# Design review: a nanobody against an Actinomadura RidA family protein

The target is a RidA family protein from Actinomadura, and the binder is a nanobody (VHH) of 122 residues.

Target sequence: MTEKITRINPEGLHETPGYHHITVVEAGRTAHLAGQCPVGLDGEVVGVGDLDAQIDQVVVNSMAALRAVEAGPEDVVRSVIYVASGDQKVLGHAWARLADSPLAEAFTTASTLLGVAQLGFSDQLIEIDLTAAL

Starting nanobody: QVQLQESGGGLVQAGGSLRLSCAASGSDYPIFKMGWYRQAPGKEREFVATIIVNRITKYADSVKGRFTISRDNAKNTVYLQMNSLKPEDTAVYYCAVSEGVGYPGSGKFDYWGQGTQVTVSS

Folding the sequences together gives this model.
């Protein structure tokens, strides 16, 4: 039995709301996903002004990208969540919705949650960066 | 502004059970982190249990196996089922919540209730 991925919350670091402080990955192939945006196949931002719709589209896109390399949310070893908001309540909501989605397991790994002033595409409210061990 | 209302406290004999409830009003979102703390006379307030929005829980060692925390996200309500109560559980029980991720750990919360008395007679 081989532990490809080991997640650790060591003594001496603060409690977390579901992520692990440390994720250790055995040597092997790594997939680095581009930041996943709430953009549909037509090239348009889905759910303008609607954070929940944008979160759901980013989940769909992230699942598709993981499937393209035969990975699932359980193979994610690093995630960064960017929310275009200065309001901590909005950030917490985005985390909660992601953590209750099909992508939920991706947020048990080493994770970062950030509020940012602006994202790259017009009307974009959320983006996530994922790294997976293959 | 979030307002908290605890209920369910009272007098119970040792070995008995009580269920505490705390309803949070005034938030546009499901409350991210909810918890219960208690303070006995002459002691510092102590951690009892926490639950976050995706239902991950943590318990103080002194209550593990006897107390169960749960939540109803649609009602923004947290519950504490207290079984096998002991006289040592006698305290004022406080509900605490954070709307967003709030502070790390179980020690700080944005909003606190006024408390409900639990008295366990021997």
């Amino acid at each position: 039995m081989t532990e490809k991925i080991t997640r650790i919350n060591p003594e001496g670091l603060h409690e977390t709301p579901g992520y692990h402080h440390i994720t250790v990955v055995e040597a092997g192939r790594t997939a680095h996903l581009a930041g996943q945006c709430p953009v549909g196949l037509d090239g348009e931002v889905v759910g303008v002004g609607d954070l929940d719709a944008q979160i759901d589209q980013v989940v769909v896109n992230s699942m598709a990208a993981l499937r393209a390399v035969e990975a699932g949310p359980e193979d994610v070893v690093r995630s960064v969540i960017y929310v275009a908001s200065g309001d901590q309540k909005v950030l917490g909501h985005a985390w909660a919705r992601l953590a209750d989605s099909p992508l939920a397991e991706a947020f048990t790994t080493a994770s970062t949650l950030l509020g940012v002033a602006q994202l790259g595409f017009s009307d974009q409210l959320i983006e996530i960066d994922l790294t997976a061990a293959l | 502004q979030v307002q908290l209302q605890e209920s369910g406290g009272g007098l119970v004999q040792a070995g008995g059970s009580l269920r505490l409830s705390c309803a949070a009003s005034g938030s546009d979102y499901p409350i991210f982190k909810m918890g219960w703390y208690r303070q006995a006379p002459g002691k510092e307030r102590e951690f009892v249990a926490t639950i976050i929005v995706n239902r991950i829980t943590k318990y103080a060692d002194s209550v593990k196996g006897r107390f169960t925390i749960s939540r109803d996200n649609a009602k923004n309500t947290v519950y504490l089922q207290m079984n096998s109560l002991k006289p040592e559980d006698t305290a004022v029980y406080y509900c605490a919540v954070s709307e967003g991720v709030g502070y790390p750990g179980s020690g700080k919360f944005d909003y606190w209730g006024q408390g409900t008395q639990v008295t366990v007679s021997s």

The site on the target has two main parts: a loop from His14 to Gly18, and a helical stretch from Gln88 to Asp100, with Leu113 on a nearby strand. Residues are numbered sequentially along each chain, so the nanobody's numbers follow no antibody scheme. All structures and binding outcomes here are computational estimates, and none has been measured.

Each candidate is made from the template, meaning the best design so far, and is compared with it. The first template is the starting nanobody, which cannot be placed on the target with confidence.

## CDR1 and the target helix

Let's talk about P30S. It is predicted to help binding. With serine at this CDR1 position the nanobody takes up a defined pose, in which the backbone of Ser30 hydrogen bonds to target His93. Proline has no backbone NH and restricts the shape of a loop, so serine may supply a missing donor or let CDR1 settle against the helix. Without a reliable earlier pose, these explanations cannot be separated. P30S enters the template.

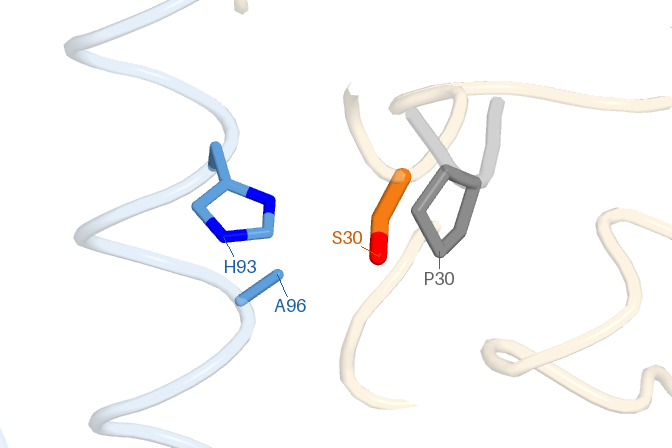
P30S beside target His93 and Ala96, with the old side chain in gray, the new one in orange and the target's residues in blue. The close-ups each come from a single predicted structure, whose polar contacts are dashed; only those that persist from model to model count as bonds in the text.

For the F32L/V101Y variant, the interface is predicted to bind far worse. In the template, CDR1 Phe32 rests against target Pro17, Gly92 and Trp95, while CDR3 Val101 only grazes target Pro17, Gly92 and Leu113. The candidate has no dependable pose. Both mutations face the region where the target's loop meets its helix, and a bulky tyrosine may not fit there, but neither can be blamed alone. Both are dropped.

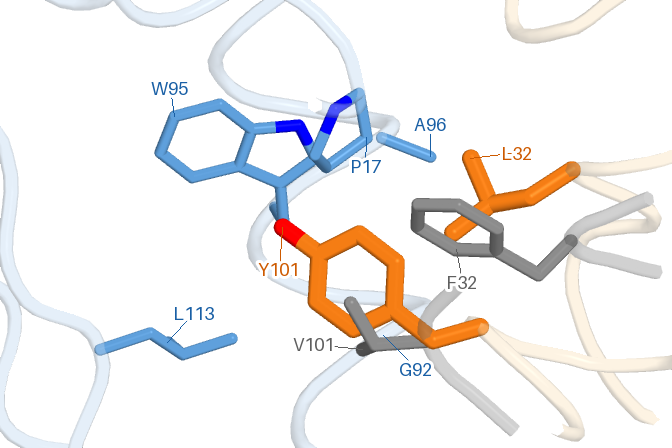
F32L/V101Y with target Pro17, Gly92, Trp95, Ala96 and Leu113.

The F32N/G100H/Y103N variant's predicted binding outperforms the template. Binder Asn32 gives up the phenylalanine's contacts with target Pro17 and Trp95, but stays against Gly92 and hydrogen bonds to its backbone. In CDR3, His100 lies against target Gln88 and Lys89, where glycine made no lasting contact. Binder Asn103 keeps the tyrosine's contact with target Glu15 but not with Thr16.

The rest of the interface shifts toward the start of the helix. Binder Tyr29 gains a hydrogen bond to target Asp87, and binder Ser30 adds packing and a hydrogen bond with target His93. Meanwhile binder Asn54 leaves target Ala99, binder Arg55 loses its salt bridge to target Asp100, and binder Gly105 loses its backbone hydrogen bond to target Glu15. This comparison cannot divide the credit, and all three mutations are carried forward.

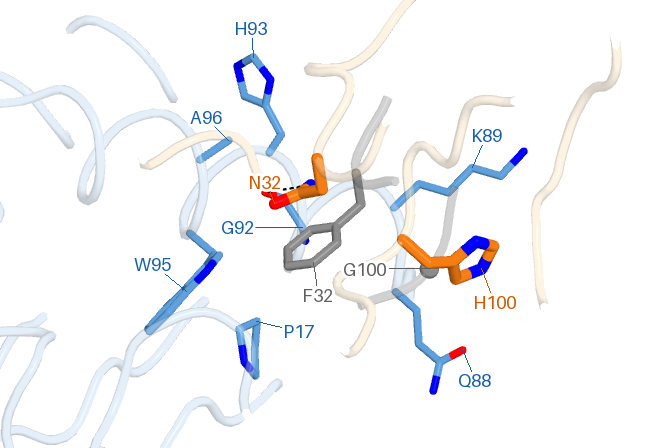
F32N and G100H with target Pro17 and helix residues including Gln88, Lys89, Gly92 and Trp95.

As a result of N32Y, a great deal of predicted affinity is lost. Binder Tyr32 trades the asparagine's hold on target Gly92 for hydrogen bonds to Trp95 and the Pro17 backbone, and packs against Pro17, Trp95 and Ala96. Elsewhere, binder Asn73, Val101 and Asn103 gain contacts with target Asp100, Gly92 and Thr16, respectively. However, binder Asn54 loses its hydrogen bond to the target Pro17 backbone, and binder Pro104 comes off target Thr16. The large ring plausibly disturbs the fit around it, a cost that its new contacts do not repay. Asn32 stays.

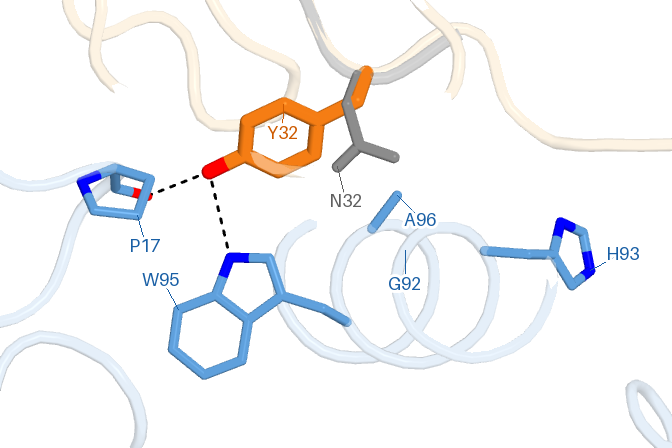
N32Y among target Pro17, Gly92, His93, Trp95 and Ala96.

S30G/I56F in the binder: likely a far poorer binder than the template, by prediction. Binder Ser30 packs and hydrogen bonds with target His93, whereas Gly30 holds no stable contact. In CDR2, Phe56 only brushes target Pro17 and Gly18, as isoleucine does. Binder Tyr29 exchanges its packing on target His93 for a backbone hydrogen bond, binder Asn32 stops packing on target Gly92, and binder Asn54 loses its bond to the target Pro17 backbone. The contacts point toward S30G as the costlier mutation, though it is not isolated. Neither is kept.

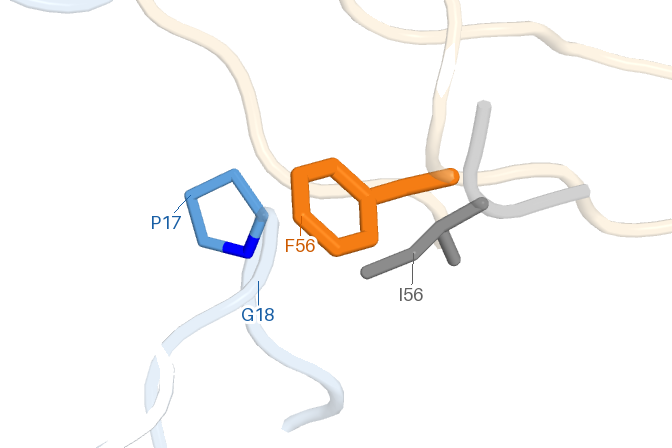
I56F next to target Pro17 and Gly18.

## CDR3 at the target loop, CDR1 at the helix

Let's talk about P104G. It hurts predicted binding. Pro104 in CDR3 sits against target Glu15 and Thr16, which glycine scarcely reaches. Binder Val101 gains packing on target Gly92, apparently too little to compensate. Removing the proline ring probably costs both contact surface and loop rigidity, and the template is unchanged.

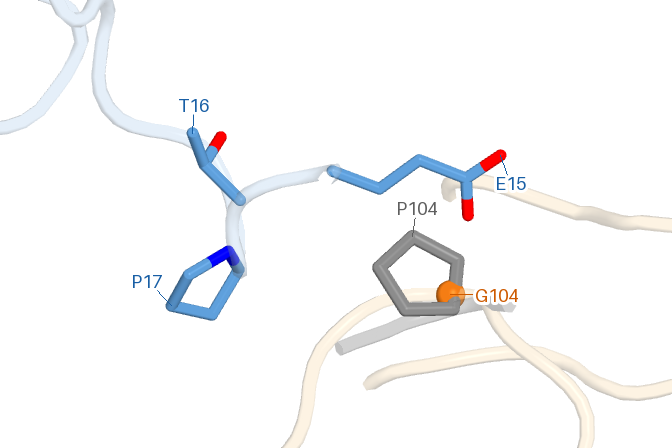
P104G opposite target Glu15, Thr16 and Pro17.

For the P104S variant, the modelled interface binds worse. Binder Ser104 replaces the proline's packing with a hydrogen bond to target Glu15. Its neighbors Asn103 and Gly105 also gain hydrogen bonds with that glutamate, and Asn103 packs on target Thr16. The added contacts do not explain the decline. One possibility is that these hydrogen bonds, which must compete with water, are worth less than the shape and stiffness of proline. Pro104 stays.

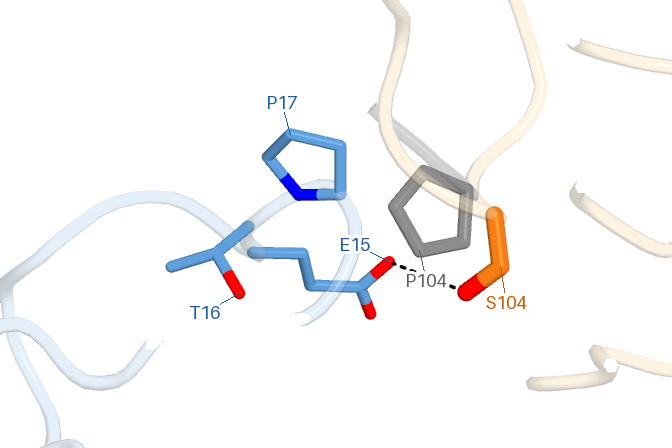
P104S with target loop residues Glu15, Thr16 and Pro17.

The N32P variant's computed binding falls far below the template's. Binder Asn32 packs on target Gly92 and bonds to its backbone, but with proline there the complex has no reliable arrangement. Proline cannot donate a hydrogen bond and may also bend CDR1 out of shape. The mutation is discarded.

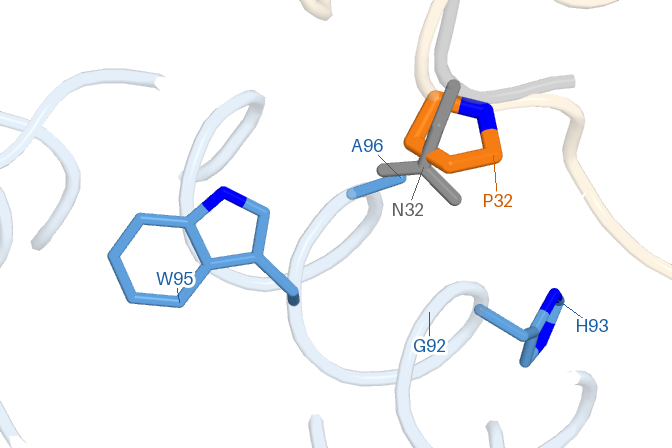
N32P facing target Gly92, His93, Trp95 and Ala96.

## Around target Lys89 and Glu15

As a result of Y29L/G105N, predicted affinity is gained. In CDR1, Leu29 keeps the tyrosine's packing on target Lys89 and His93, while giving up contact with Val90 and the hydrogen bond to Asp87. In CDR3, Asn105 packs against target Glu15, which glycine only skims. The Asp87 bond therefore appears dispensable, although the gain could come from either end of the interface. Both mutations join the template.

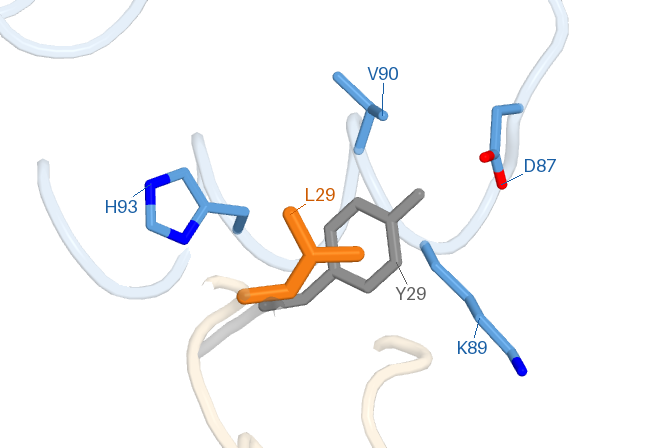
Y29L near target Asp87, Lys89, Val90 and His93.

K58R/D110P in the binder: expected to bind more poorly than the template. In CDR2, Arg58 preserves the salt bridge with target Glu15 but lacks the lysine's packing against it. In CDR3, Asp110 has only a marginal contact with target Lys89, and Pro110 has no steady one. Lys89 also loses its salt bridge with binder Glu99 and its hydrogen bond with binder Tyr111. Proline may reshape CDR3 and displace those residues, but the arginine could contribute to the decline too. Neither mutation is retained.

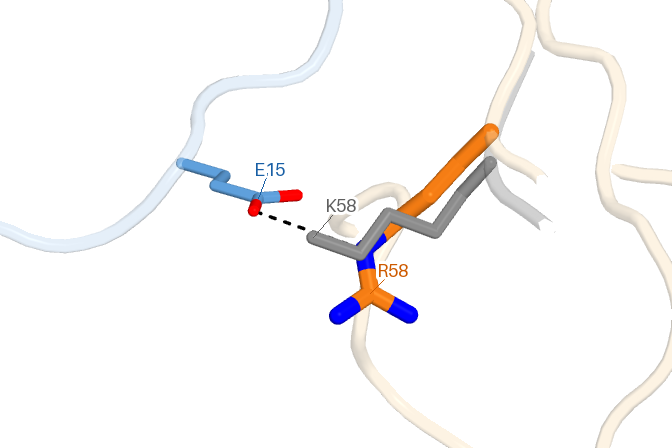
K58R beside target Glu15.

Let's talk about H100G. It is predicted to hurt binding severely. Binder His100 packs against target Gln88 and Lys89, while glycine makes only glancing contact with these and Gly92. Binder Asn32 also loses its packing on target Gly92. New contacts from binder Pro104 to target Pro17, and from binder Asn105 to the target Glu15 backbone, do not make up the difference. This single reversion shows that His100 matters in the present template, probably by filling space against the helix, and it stays.

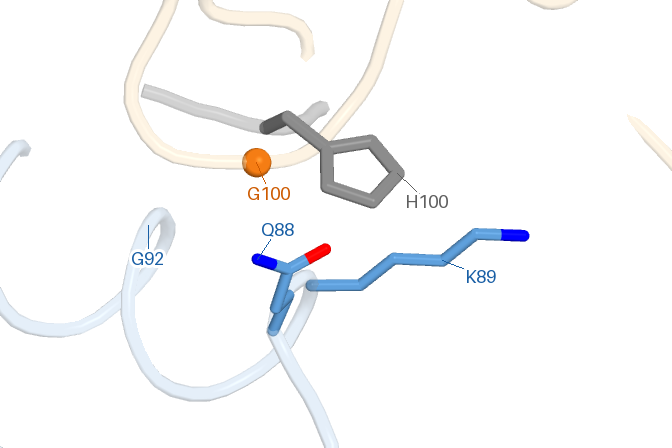
H100G with target Gln88, Lys89 and Gly92.

For the N103Y variant, the interface is computed to bind worse. Binder Asn103 packs on target Glu15, whereas the restored tyrosine lies across His14, Thr16 and Pro17. Contact with Glu15 may matter more here than broad coverage of the loop, or a small polar side chain may simply fit better. The template keeps Asn103.

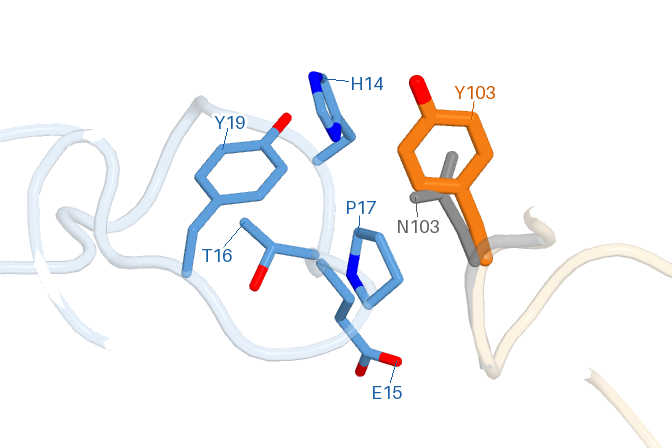
N103Y along target His14, Glu15, Thr16, Pro17 and Tyr19.

The N54T/N103S variant's predicted binding parallels the template. In CDR2, Thr54 hydrogen bonds to the target Pro17 backbone just as asparagine does. Binder Ser103 remains at target Glu15, bonding to its backbone instead of packing on it. Small polar residues seem able to stand in at both positions, although opposing effects could be cancelling. The template is left as it is.

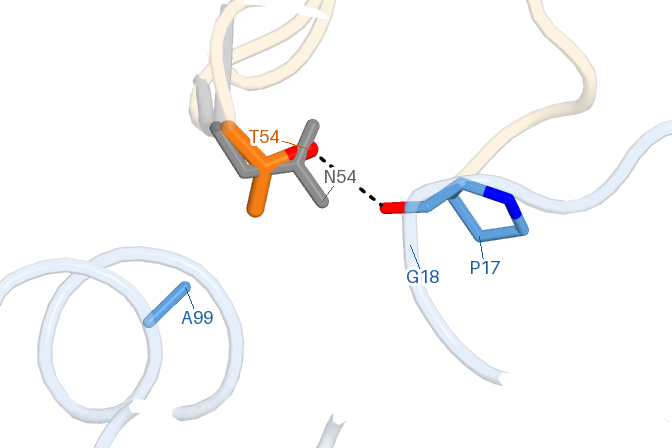
N54T near target Pro17, Gly18 and Ala99.

As a result of P104L/Y111D, modelled affinity drops sharply. Despite its size, binder Leu104 hardly touches target Glu15 and Thr16, where proline packs. At the end of CDR3, Asp111 loses the tyrosine's hydrogen bond to target Lys89 and forms no salt bridge in its place, perhaps because it is too short. Binder Asn105 does gain a hydrogen bond to target Glu15. Either mutation could account for much of the loss, and both are dropped.

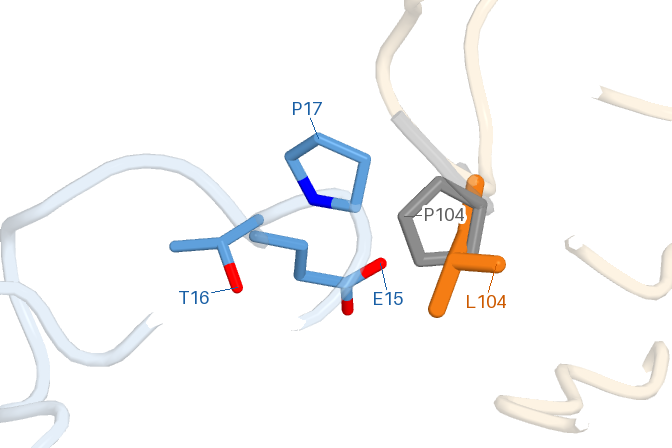
P104L facing target Glu15, Thr16 and Pro17.

## Around target Gly92 and Pro17

N32S in the binder: predicted to be a much poorer binder than the template. Serine keeps neither the hydrogen bond nor the packing with target Gly92, and binder Lys58 loses its packing on target Glu15. Polarity alone seems insufficient here, since the shorter side chain probably cannot reach the helix backbone. Asn32 remains.

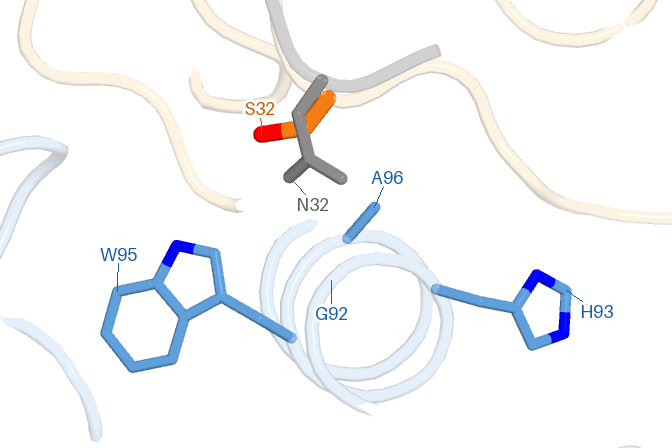
N32S opposite target Gly92, His93, Trp95 and Ala96.

Let's talk about I52T. It helps predicted binding. In CDR2, Thr52 retains the isoleucine's packing on target Pro17 and adds a hydrogen bond to that residue's backbone. Nearby, binder Asn54 gains packing on target Pro17 and Gly18 and a hydrogen bond to target Trp95. Threonine is branched like isoleucine but smaller, and it carries a hydroxyl, which plausibly suits a loop that presents a nonpolar ring beside polar backbone. I52T enters the template.

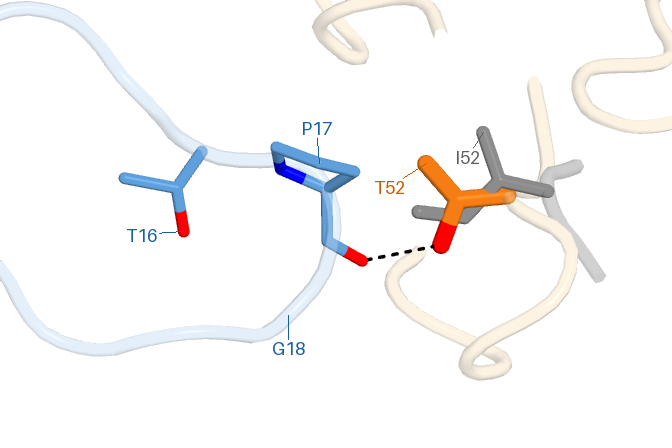
I52T beside target Thr16, Pro17 and Gly18.

For the S30P/E99Y/N103D variant, the interface is expected to bind far worse. No credible pose emerges. In the template, binder Ser30 bonds to target His93, binder Glu99 packs and forms a salt bridge with target Lys89, and binder Asn103 rests on target Glu15. The candidate restores the starting proline, removes the charge paired with Lys89 and puts an acid near Glu15. Each is a plausible liability, but their shares are unknown, and none is kept.

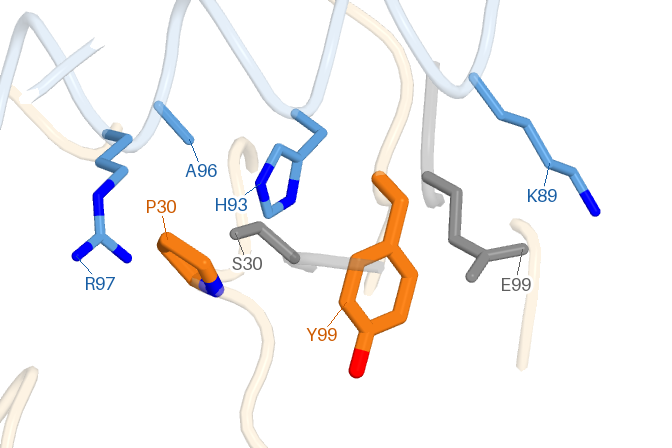
S30P and E99Y with target Lys89, His93, Ala96 and Arg97.

The N32D variant's predicted binding underperforms the template by a wide margin. The nanobody can no longer be placed with confidence. Aspartate is about the size of asparagine, but it is negatively charged and lacks the amide NH2. This suggests that binder Asn32 donates its hydrogen bond to the backbone carbonyl of target Gly92, which a carboxylate cannot do. The template is unchanged.

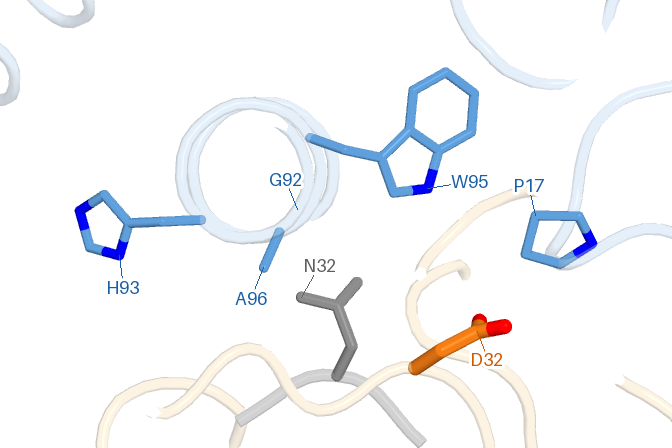
N32D among target Pro17, Gly92, His93, Trp95 and Ala96.

## The whole interface

The best design is the template that follows I52T, carrying Y29L/P30S/F32N/I52T/G100H/Y103N/G105N. It is predicted to bind far better than the starting nanobody, and its modelled interface is confident.

Final sequence: QVQLQESGGGLVQAGGSLRLSCAASGSDLSINKMGWYRQAPGKEREFVATITVNRITKYADSVKGRFTISRDNAKNTVYLQMNSLKPEDTAVYYCAVSEHVGNPNSGKFDYWGQGTQVTVSS

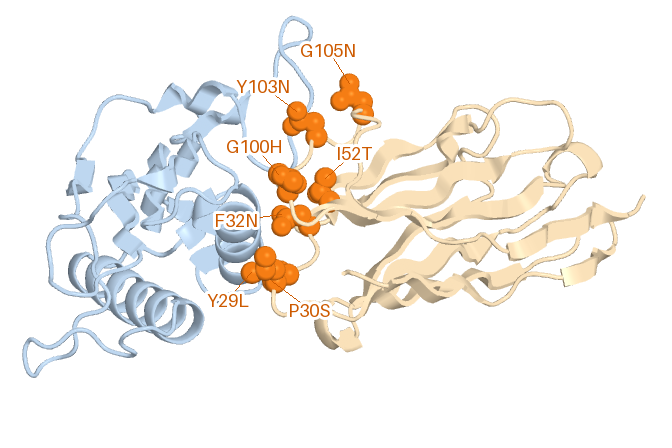
The final complex, with the target in pale blue, the binder in pale orange and the side chains that differ from the start as orange spheres.

The predictions favor a binder that holds the target's helix and loop together. Along the helix, the clearest preference is for binder Asn32, whose amide appears to have the length and donor group needed at target Gly92. They also favor binder Ser30 at target His93 and binder His100 against target Gln88 and Lys89. Binder Leu29, Glu99 and Tyr111 surround that lysine with packing, opposite charge and a hydrogen bond, though none is tested alone. Farther along, binder Val53 meets target Ala96, and framework Asn73 bonds to target Asp100.

At the loop, the predictions favor compact side chains: binder Thr52 to both pack and hydrogen bond at target Pro17, small polar residues at binder positions 54 and 103, and binder Pro104 against target Glu15 and Thr16. Binder Lys58 and Asn105 also engage Glu15, while binder Ile56 and Val101 add nonpolar contact at Pro17.

In the binder, the predictions disfavor tyrosine, proline, serine or aspartate at 32, proline at 30, glycine at 100, tyrosine at 103, and glycine or serine at 104. Extra contacts are a poor guide on this target when they come at the expense of the Gly92 hydrogen bond or the packing of binder Pro104.